Sequence variants of a minibinder against D-aminoacyl-tRNA deacylase

The target was D-aminoacyl-tRNA deacylase from Gammaproteobacteria.

Target sequence: MITLIQRVKEASVSIDSIKISSINAGILAFIAFTPADKEPQLIKMSDKILGYRIFSDDDGRMNRNIVDEKLDLLIVPQFTLAANTKSGTRPSFSCAANPQIGRDLFIQFLEIIKSKYRNIESGKFKENMDVSLINDGPVTFWLEVN

Starting binder sequence: GGQDAKILSMEPSFDKNGTPVATITLLSKNGKRITARARRRKDDPDDTYAELFAQAMSRAARKVAAQ

Folding the sequences together gives this model.
Amino acid sequence: MITLIQRVKEASVSIDSIKISSINAGILAFIAFTPADKEPQLIKMSDKILGYRIFSDDDGRMNRNIVDEKLDLLIVPQFTLAANTKSGTRPSFSCAANPQIGRDLFIQFLEIIKSKYRNIESGKFKENMDVSLINDGPVTFWLEVN
Amino acid sequence: GGQDAKILSMEPSFDKNGTPVATITLLSKNGKRITARARRRKDDPDDTYAELFAQAMSRAARKVAAQ
């Protein structure tokens, strides 16, 4: 399972110019699934996102996670993160889960991570979402679990 | 600096030499399109575009902040 996280002052998702979800300060997380992803990978990634230390402590060191800070998490599906860099002249999506499996994994992932933390918003598994953010940093990481 | 931006696209591609390129296009609050790219280094491991998009997003955010 693959995730790109961005520390934000705020973020939102709109569909057809209607805001469907928004957060204040926290994390904007783009997620993608691979064909091998099952429940263990979803659990591992949920723990990795929630435990990732990207917020400053009193000494200015990034030692605090989103749960310590009681901040918000916005989760957005983005299958292009799973594109393969080894393809010749065209990116390959053979490393990405098919759309129906990706949709089912997305629903399952939301159930898992929402069982662990309450300050969670999400996009929808749709092709046309407008994602808006106010960057905090930049602080951007990619995360992977196998 | 935090500046309001909309993500217009996150596009994986290859350049003329077959090097993987991640491209992010943002629309800044003032209506300007900001494009940033990251290219895979020759000695990088065989990964997905996720690391390249993380680098491209960081560059795009700095460009928005510099306006």

None of these binders was made or assayed, and all structures and outcomes are computed predictions.

(1) The starting binder, as the parent sequence, received Lys6Trp in its first strand and Ala50Asp in its helix. Lys6 had rested against target Asp130, and Ala50 against target Trp142. The predicted outcome for binding was a large decline, and the parent was kept. The variant could not be placed reliably on the target, so its contacts were unknown. A larger, charged side chain may have fitted poorly beside the tryptophan ring, but the effects of the two mutations could not be separated.

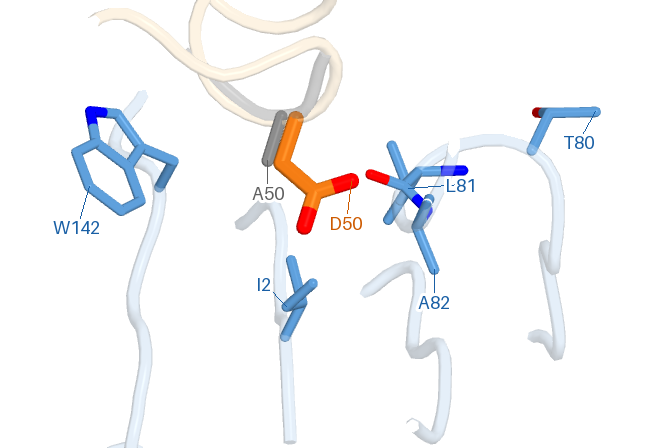
Ala50Asp laid onto the parent pose near target Ile2, Leu81 and Trp142, with the old side chain gray, the new one orange and target residues blue. Here and below, any dashes link polar atoms that lie close in one sampled model; the description keeps to bonds found in a majority of the models.

(2) Ala50Glu and Arg62Val changed two binder helix residues that had touched target Trp142 and Pro138, respectively. The prediction was that this variant might well bind far less tightly than the parent sequence, and it was dropped. No dependable model of the complex emerged. A second acidic substitution at position 50 cast suspicion on that site, although the loss of Arg62 could also have contributed.

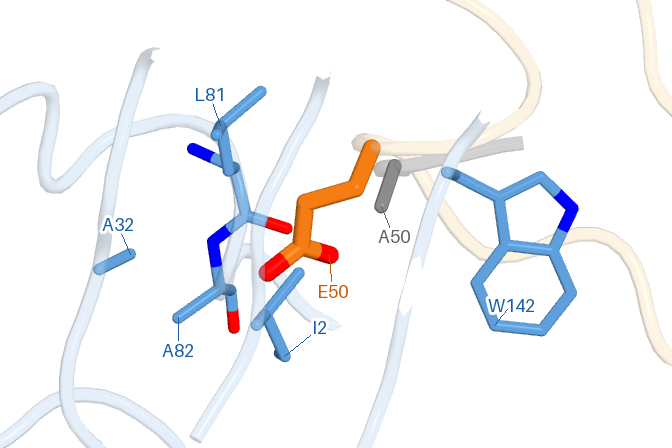
Ala50Glu laid onto the parent pose near target Ile2, Leu81 and Trp142.

(3) Ala5Phe, in the binder's first strand, was combined with Pro20Tyr in its second. Ala5 had shared a backbone hydrogen bond with target Leu133, and Pro20 had lain against target Thr85. Relative to the parent sequence, the pair made the predicted interaction much weaker and was discarded. The binding arrangement was too uncertain for contacts to explain the result. Either aromatic ring might have been difficult to accommodate in place of a compact residue.

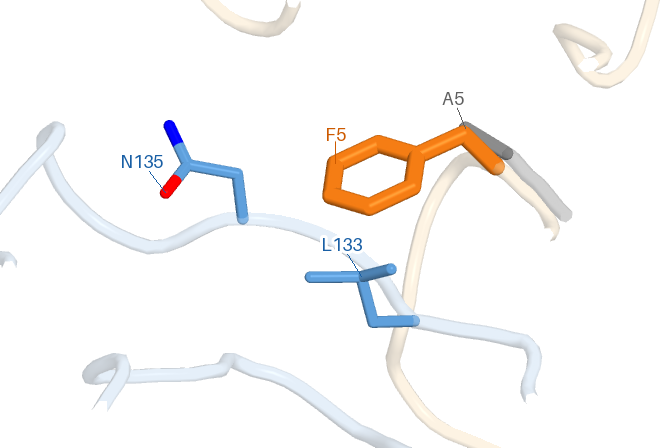
Ala5Phe laid onto the parent pose beside target Leu133 and Asn135.

(4) Asp4Arg altered a residue of the binder's first strand that had contacted target Ile134. With the parent sequence as reference, predicted affinity increased greatly, and the mutation was carried forward. Arg4 kept the Ile134 contact and formed a salt bridge with target Glu10. A longer, more flexible side chain probably suited this site better than aspartate, which holds its negative charge close to the backbone. How much the salt bridge itself contributed was not established by this comparison.

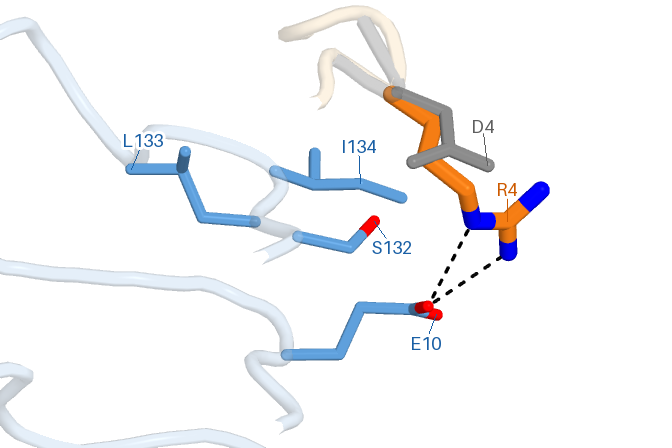
Asp4Arg with target Glu10, Ser132, Leu133 and Ile134.

(5) Ala61Leu enlarged a binder helix residue that had touched target Asn135 and Pro138. With this mutation, the binder was predicted to be a tighter partner, and it became the parent sequence. Leu61 retained both neighbours and also reached target Gln6 and Leu133, suggesting that it filled space that alanine had left empty. Elsewhere, binder Met10 gained a backbone hydrogen bond to target Thr80, while binder Met57 lost contact with target Gln6.

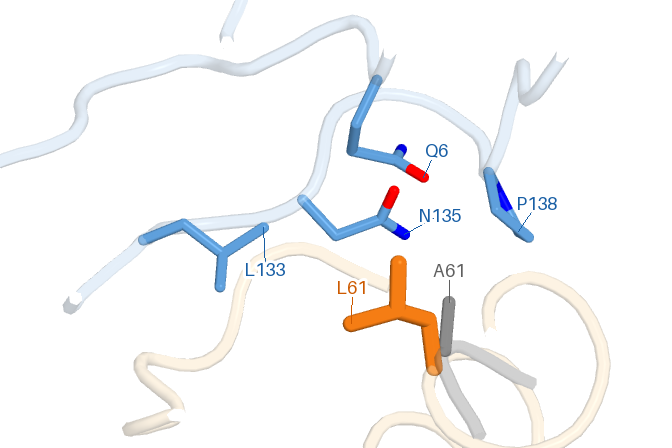
Ala61Leu with target Gln6, Leu133, Asn135 and Pro138.

(6) Ser58Asn was made in the binder helix, where serine had only grazed target Pro138 and Thr140. The computed outcome for binding was essentially no change, so the parent sequence stood. Asn58 made fuller contact with Pro138, but a polar amide presumably gained little from lying against a nonpolar proline ring.

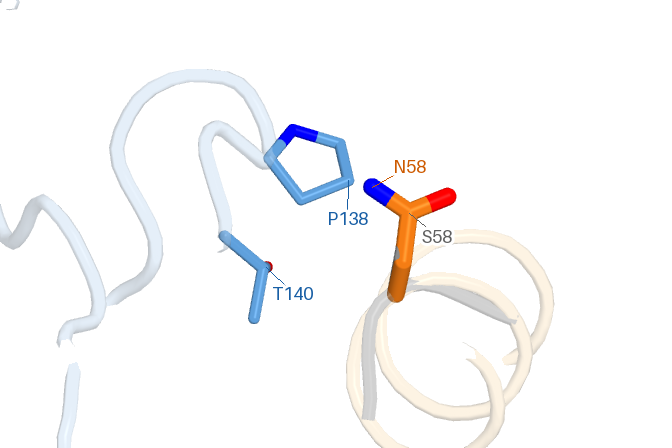
Ser58Asn with target Pro138 and Thr140.

(7) Ala50Tyr placed an aromatic ring at the binder helix position facing target Trp142. Taken alone, this mutation was predicted to give far looser binding than the parent sequence, and it was not retained. Tyr50 touched target Ile2, Leu81, Trp142 and Glu144 and formed a hydrogen bond to Glu144, so the added contacts did not account for the decline. One plausible reading was that the helix needed a very small residue here to sit properly against the target, which also fitted variants 1 and 2.

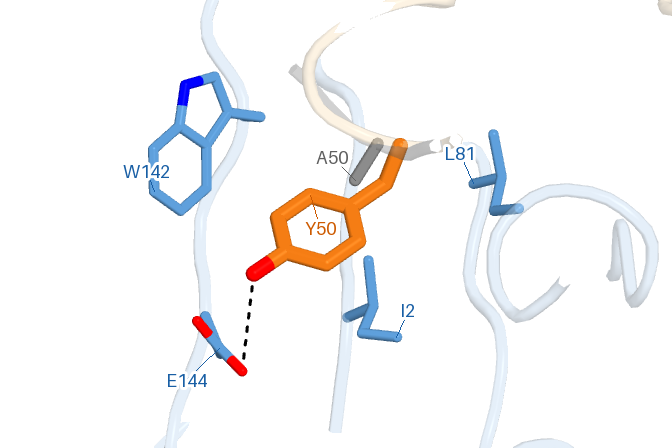
Ala50Tyr with target Ile2, Leu81, Trp142 and Glu144.

(8) Arg40Val, in a binder loop, was paired with Ala50Glu. Arg40 had made marginal contact with target Thr85, and Ala50 had sat against target Trp142. Together they made the modelled interaction much weaker than that of the parent sequence, and neither was kept. Val40 had no consistent partner. Glu50 touched Trp142 and made a backbone hydrogen bond with it, but lay near the like charge of target Glu144. Binder Phe53 gained contact with Trp142, whereas binder Glu51, Ala54 and Leu61 parted from target Trp142, Leu4 and Leu133, respectively. Bulk and repulsion at position 50 probably unsettled the helix, though Arg40Val could not be excluded as a cause.

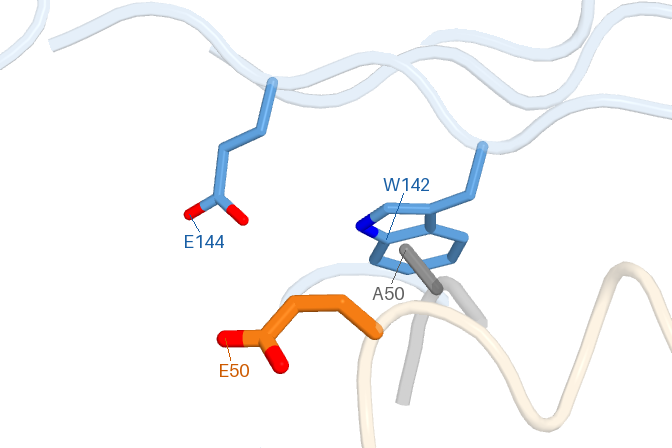
Ala50Glu with target Trp142 and Glu144, the parent binder laid onto the variant's pose.

(9) Tyr49Ile replaced a binder helix residue that had contacted target Ala83, Asn84, Thr85 and Pro91 and shared a backbone hydrogen bond with Ala83. Predicted affinity was maintained at about the level of the parent sequence, which was kept. Ile49 lay against target Leu81, Ala83 and Thr85, without the hydrogen bond. New hydrophobic contact with Leu81 may have offset what was lost.

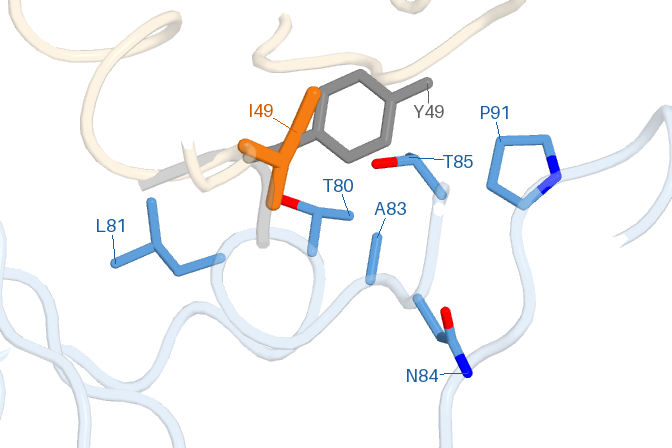
Tyr49Ile with target Leu81, Ala83, Asn84, Thr85 and Pro91.

(10) Ser13Val, in the binder's first strand, and Ser58Met, in its helix, replaced serines at the fringe of the interface. Ser13 had brushed target Pro91, and Ser58 target Pro138 and Thr140. So modified, the binder was expected to be an essentially unchanged partner, and the parent sequence remained. Val13 still scarcely reached Pro91, while Met58 settled against Pro138 and Thr140, and binder Thr48 gained a hydrogen bond to target Glu144. The two sites may have been too peripheral for extra hydrophobic surface to matter.

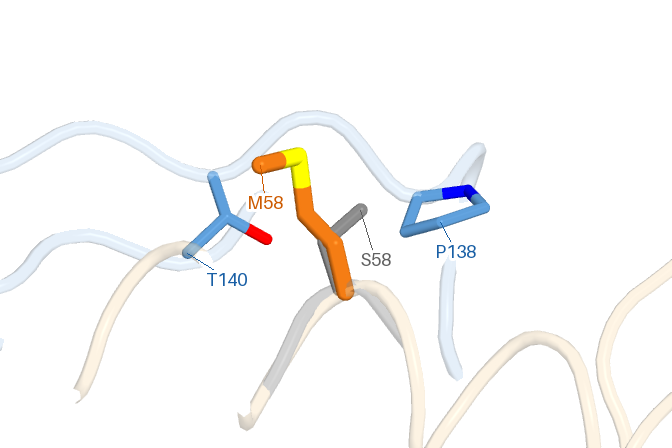
Ser58Met with target Pro138 and Thr140.

(11) Glu51Ala shortened a binder helix residue that had leaned on target Trp142. The predicted outcome was no appreciable change in binding, and the mutation was not adopted. Ala51 still touched Trp142, while binder Arg40 and Phe53 gained contacts with target Thr85 and Thr80, respectively. The glutamate's carboxylate therefore seemed to offer little net benefit.

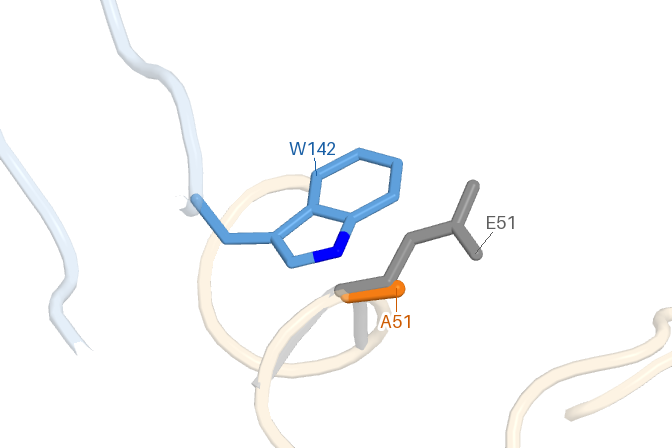
Glu51Ala with target Trp142.

(12) Ala5Ile changed the binder strand residue whose backbone paired with that of target Leu133. On its own, according to the prediction, this variant might well bind as tightly as the parent sequence, which stayed in place. Ile5 preserved the hydrogen bond and added packing against Leu133, but binder Leu61 lost its contact with that same residue. Binder Phe53 also gained contact with target Thr80. One hydrophobic contact with Leu133 had apparently been traded for another.

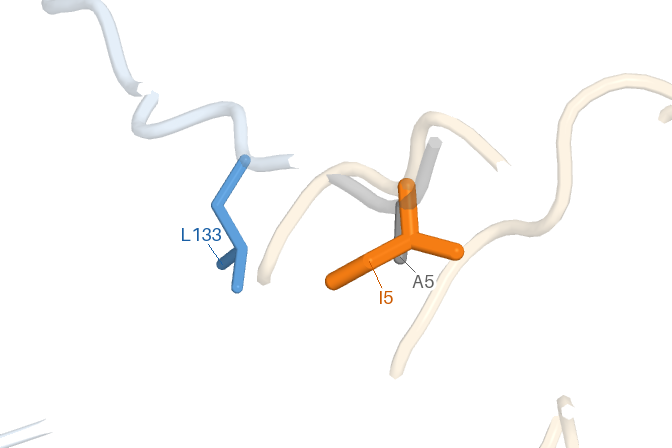
Ala5Ile with target Leu133.

(13) Asp47Ala, in the loop before the binder helix, was combined with Glu51Lys. Asp47 had made backbone hydrogen bonds with target Thr85 and a salt bridge with target Lys86, and Glu51 had touched target Trp142. Relative to the parent sequence, the pair made the predicted interaction stronger, and both mutations were carried forward. Ala47 only skimmed Thr85, Lys51 remained against Trp142, and binder Thr48 now packed against target Glu144 and hydrogen-bonded to it. Removing two acidic groups and adding a basic one may have eased the approach to Glu144 enough to outweigh the lost bonds. Neither mutation could be credited alone.

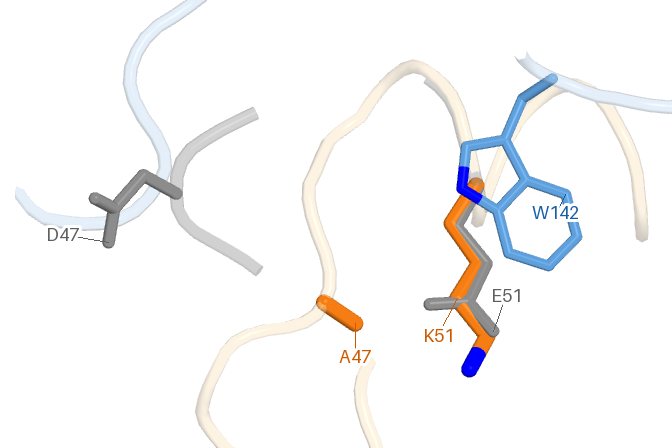
Asp47Ala and Glu51Lys with target Trp142, the parent binder laid onto the variant's pose.

(14) Ala54Leu enlarged a binder helix residue that had lain against target Leu4 and Trp142. Computed affinity decreased sharply from that of the parent sequence, and alanine was retained. Leu54 contacted target Phe141 and Trp142 but not Leu4. Binder Thr48 lost its interactions with target Glu144, and binder Leu61 no longer reached target Leu133. Losses toward both ends of the helix suggested that the larger side chain had shifted it out of a close fit.

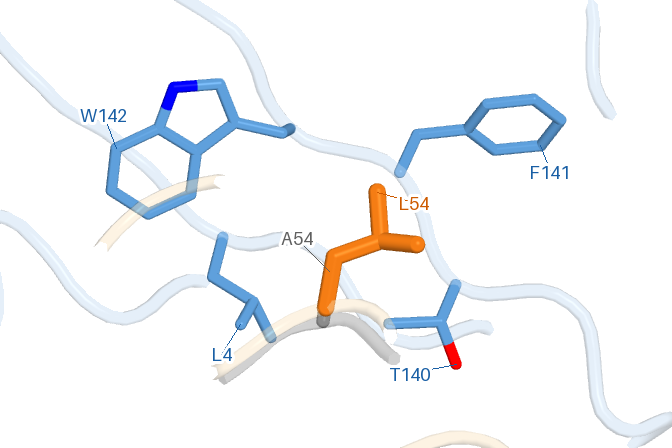
Ala54Leu with target Leu4, Thr140, Phe141 and Trp142.

(15) Pro20Phe was introduced in the binder's second strand, where proline had contacted target Thr85. The resulting binder was predicted to be a looser partner than the parent sequence and was set aside. Phe20 found no lasting contact with the target. Binder Arg40 lost its hydrogen bond to Thr85, although binder Tyr49 gained one. The compact proline probably fitted this target loop better than an aromatic ring, which may also have been part of the difficulty in variant 3.

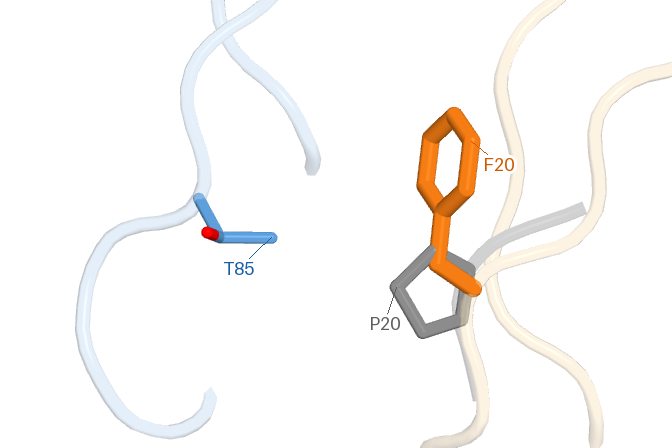
Pro20Phe with target Thr85.

(16) Arg4Glu reversed the charge of the binder strand residue that had touched target Ile134 and formed a salt bridge with target Glu10. The modelled outcome for binding was little or no change, and the parent sequence kept Arg4. Glu4 held the Ile134 contact without the salt bridge, while binder Gln3 gained packing and hydrogen bonds with target Asn135, including one between backbones. These may have compensated. A positive charge thus appeared dispensable at position 4, and the advantage over aspartate may have lain partly in side-chain length.

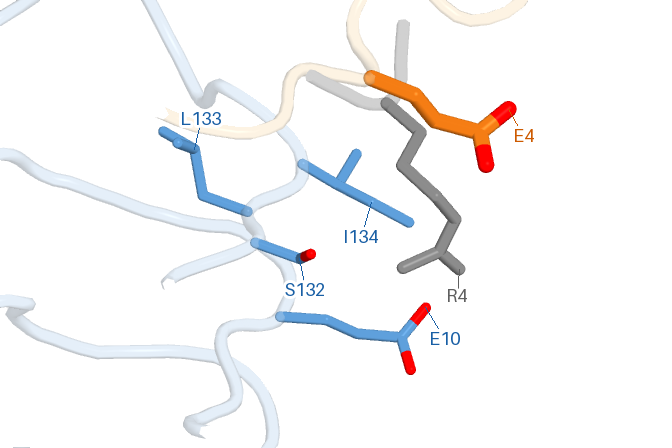
Arg4Glu with target Glu10, Ser132, Leu133 and Ile134.

(17) Lys51Arg and Phe53Gln changed binder helix residues that had rested on target Trp142 and Leu81, respectively. The prediction was that this variant might well bind less tightly than the parent sequence, and it was not kept. Both new residues retained those partners, but binder Ala50 lost contact with Trp142. Replacing a hydrophobic ring with a polar amide beside Leu81 seemed the likelier cause, since position 51 had tolerated varied side chains, but the mutations were not examined separately.

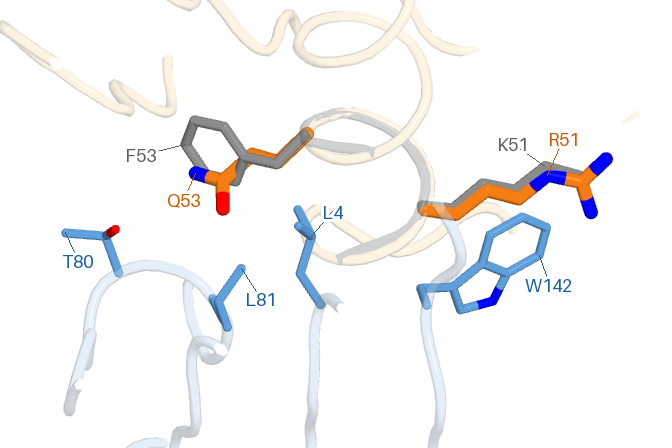
Phe53Gln and Lys51Arg with target Leu4, Thr80, Leu81 and Trp142.

(18) Gln3Met, in the binder's N-terminal loop, was paired with Lys6Thr in its first strand. Gln3 had made only glancing contact with target Leu133, Ile134 and Asn135, and Lys6 had lain against target Asp130. The pair made the predicted interaction neither stronger nor weaker, leaving the parent sequence in place. Met3 was as loosely engaged as glutamine, and Thr6 only brushed target Asp130, Val131 and Ser132. Neither side chain appeared to contribute much, unless their effects cancelled.

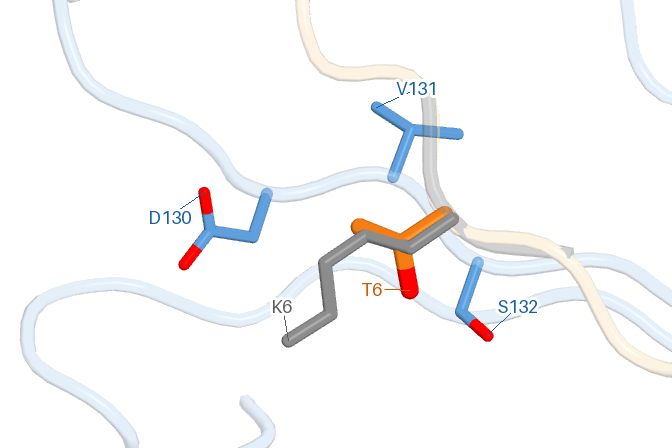
Lys6Thr with target Asp130, Val131 and Ser132.

The best design overall was variant 13, which carried Asp4Arg, Asp47Ala, Glu51Lys and Ala61Leu. It was predicted to bind far more tightly than the starting binder, and its interface was modelled with confidence.

Final binder sequence: GGQRAKILSMEPSFDKNGTPVATITLLSKNGKRITARARRRKDDPDATYAKLFAQAMSRALRKVAAQ

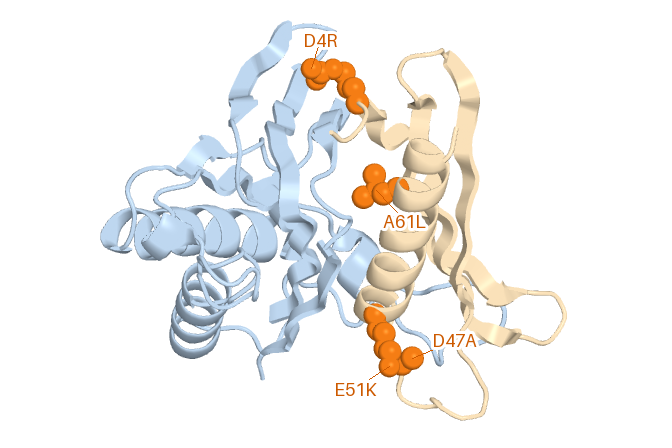
The final complex, with the target pale blue, the binder pale orange and the side chains that differ from the start as orange spheres.

The predictions favored a binder that met this target with both a strand and a closely seated helix. In the strand, binder Ala5 and Ile7 made backbone hydrogen bonds with target Leu133 and Val131. Nonpolar binder side chains covered the adjoining surface: Ile7 and Met10 at target Phe30, Pro12 at target Pro91 and Phe93, and Phe14 along the target loop from Thr85 to Pro91. These four were never varied, so their importance was inferred from contacts alone. A long side chain, arginine or glutamate, was favored over aspartate at binder position 4, beside target Ile134, and proline over an aromatic ring at position 20, beside target Thr85.

In the binder helix, the predictions favored alanine at positions 50 and 54 against target Trp142, the larger hydrophobic leucine at position 61 near target Leu133 and Pro138, and probably a hydrophobic ring at position 53 against target Leu81. They also favored binder Ala47 and Lys51, as a pair, over two acidic residues. The substitutions tried at binder positions 3, 13, 49 and 58 made little difference. Above all, the predictions argued against bulky or acidic residues at position 50 and added bulk at position 54, even where a larger side chain touched more of the target.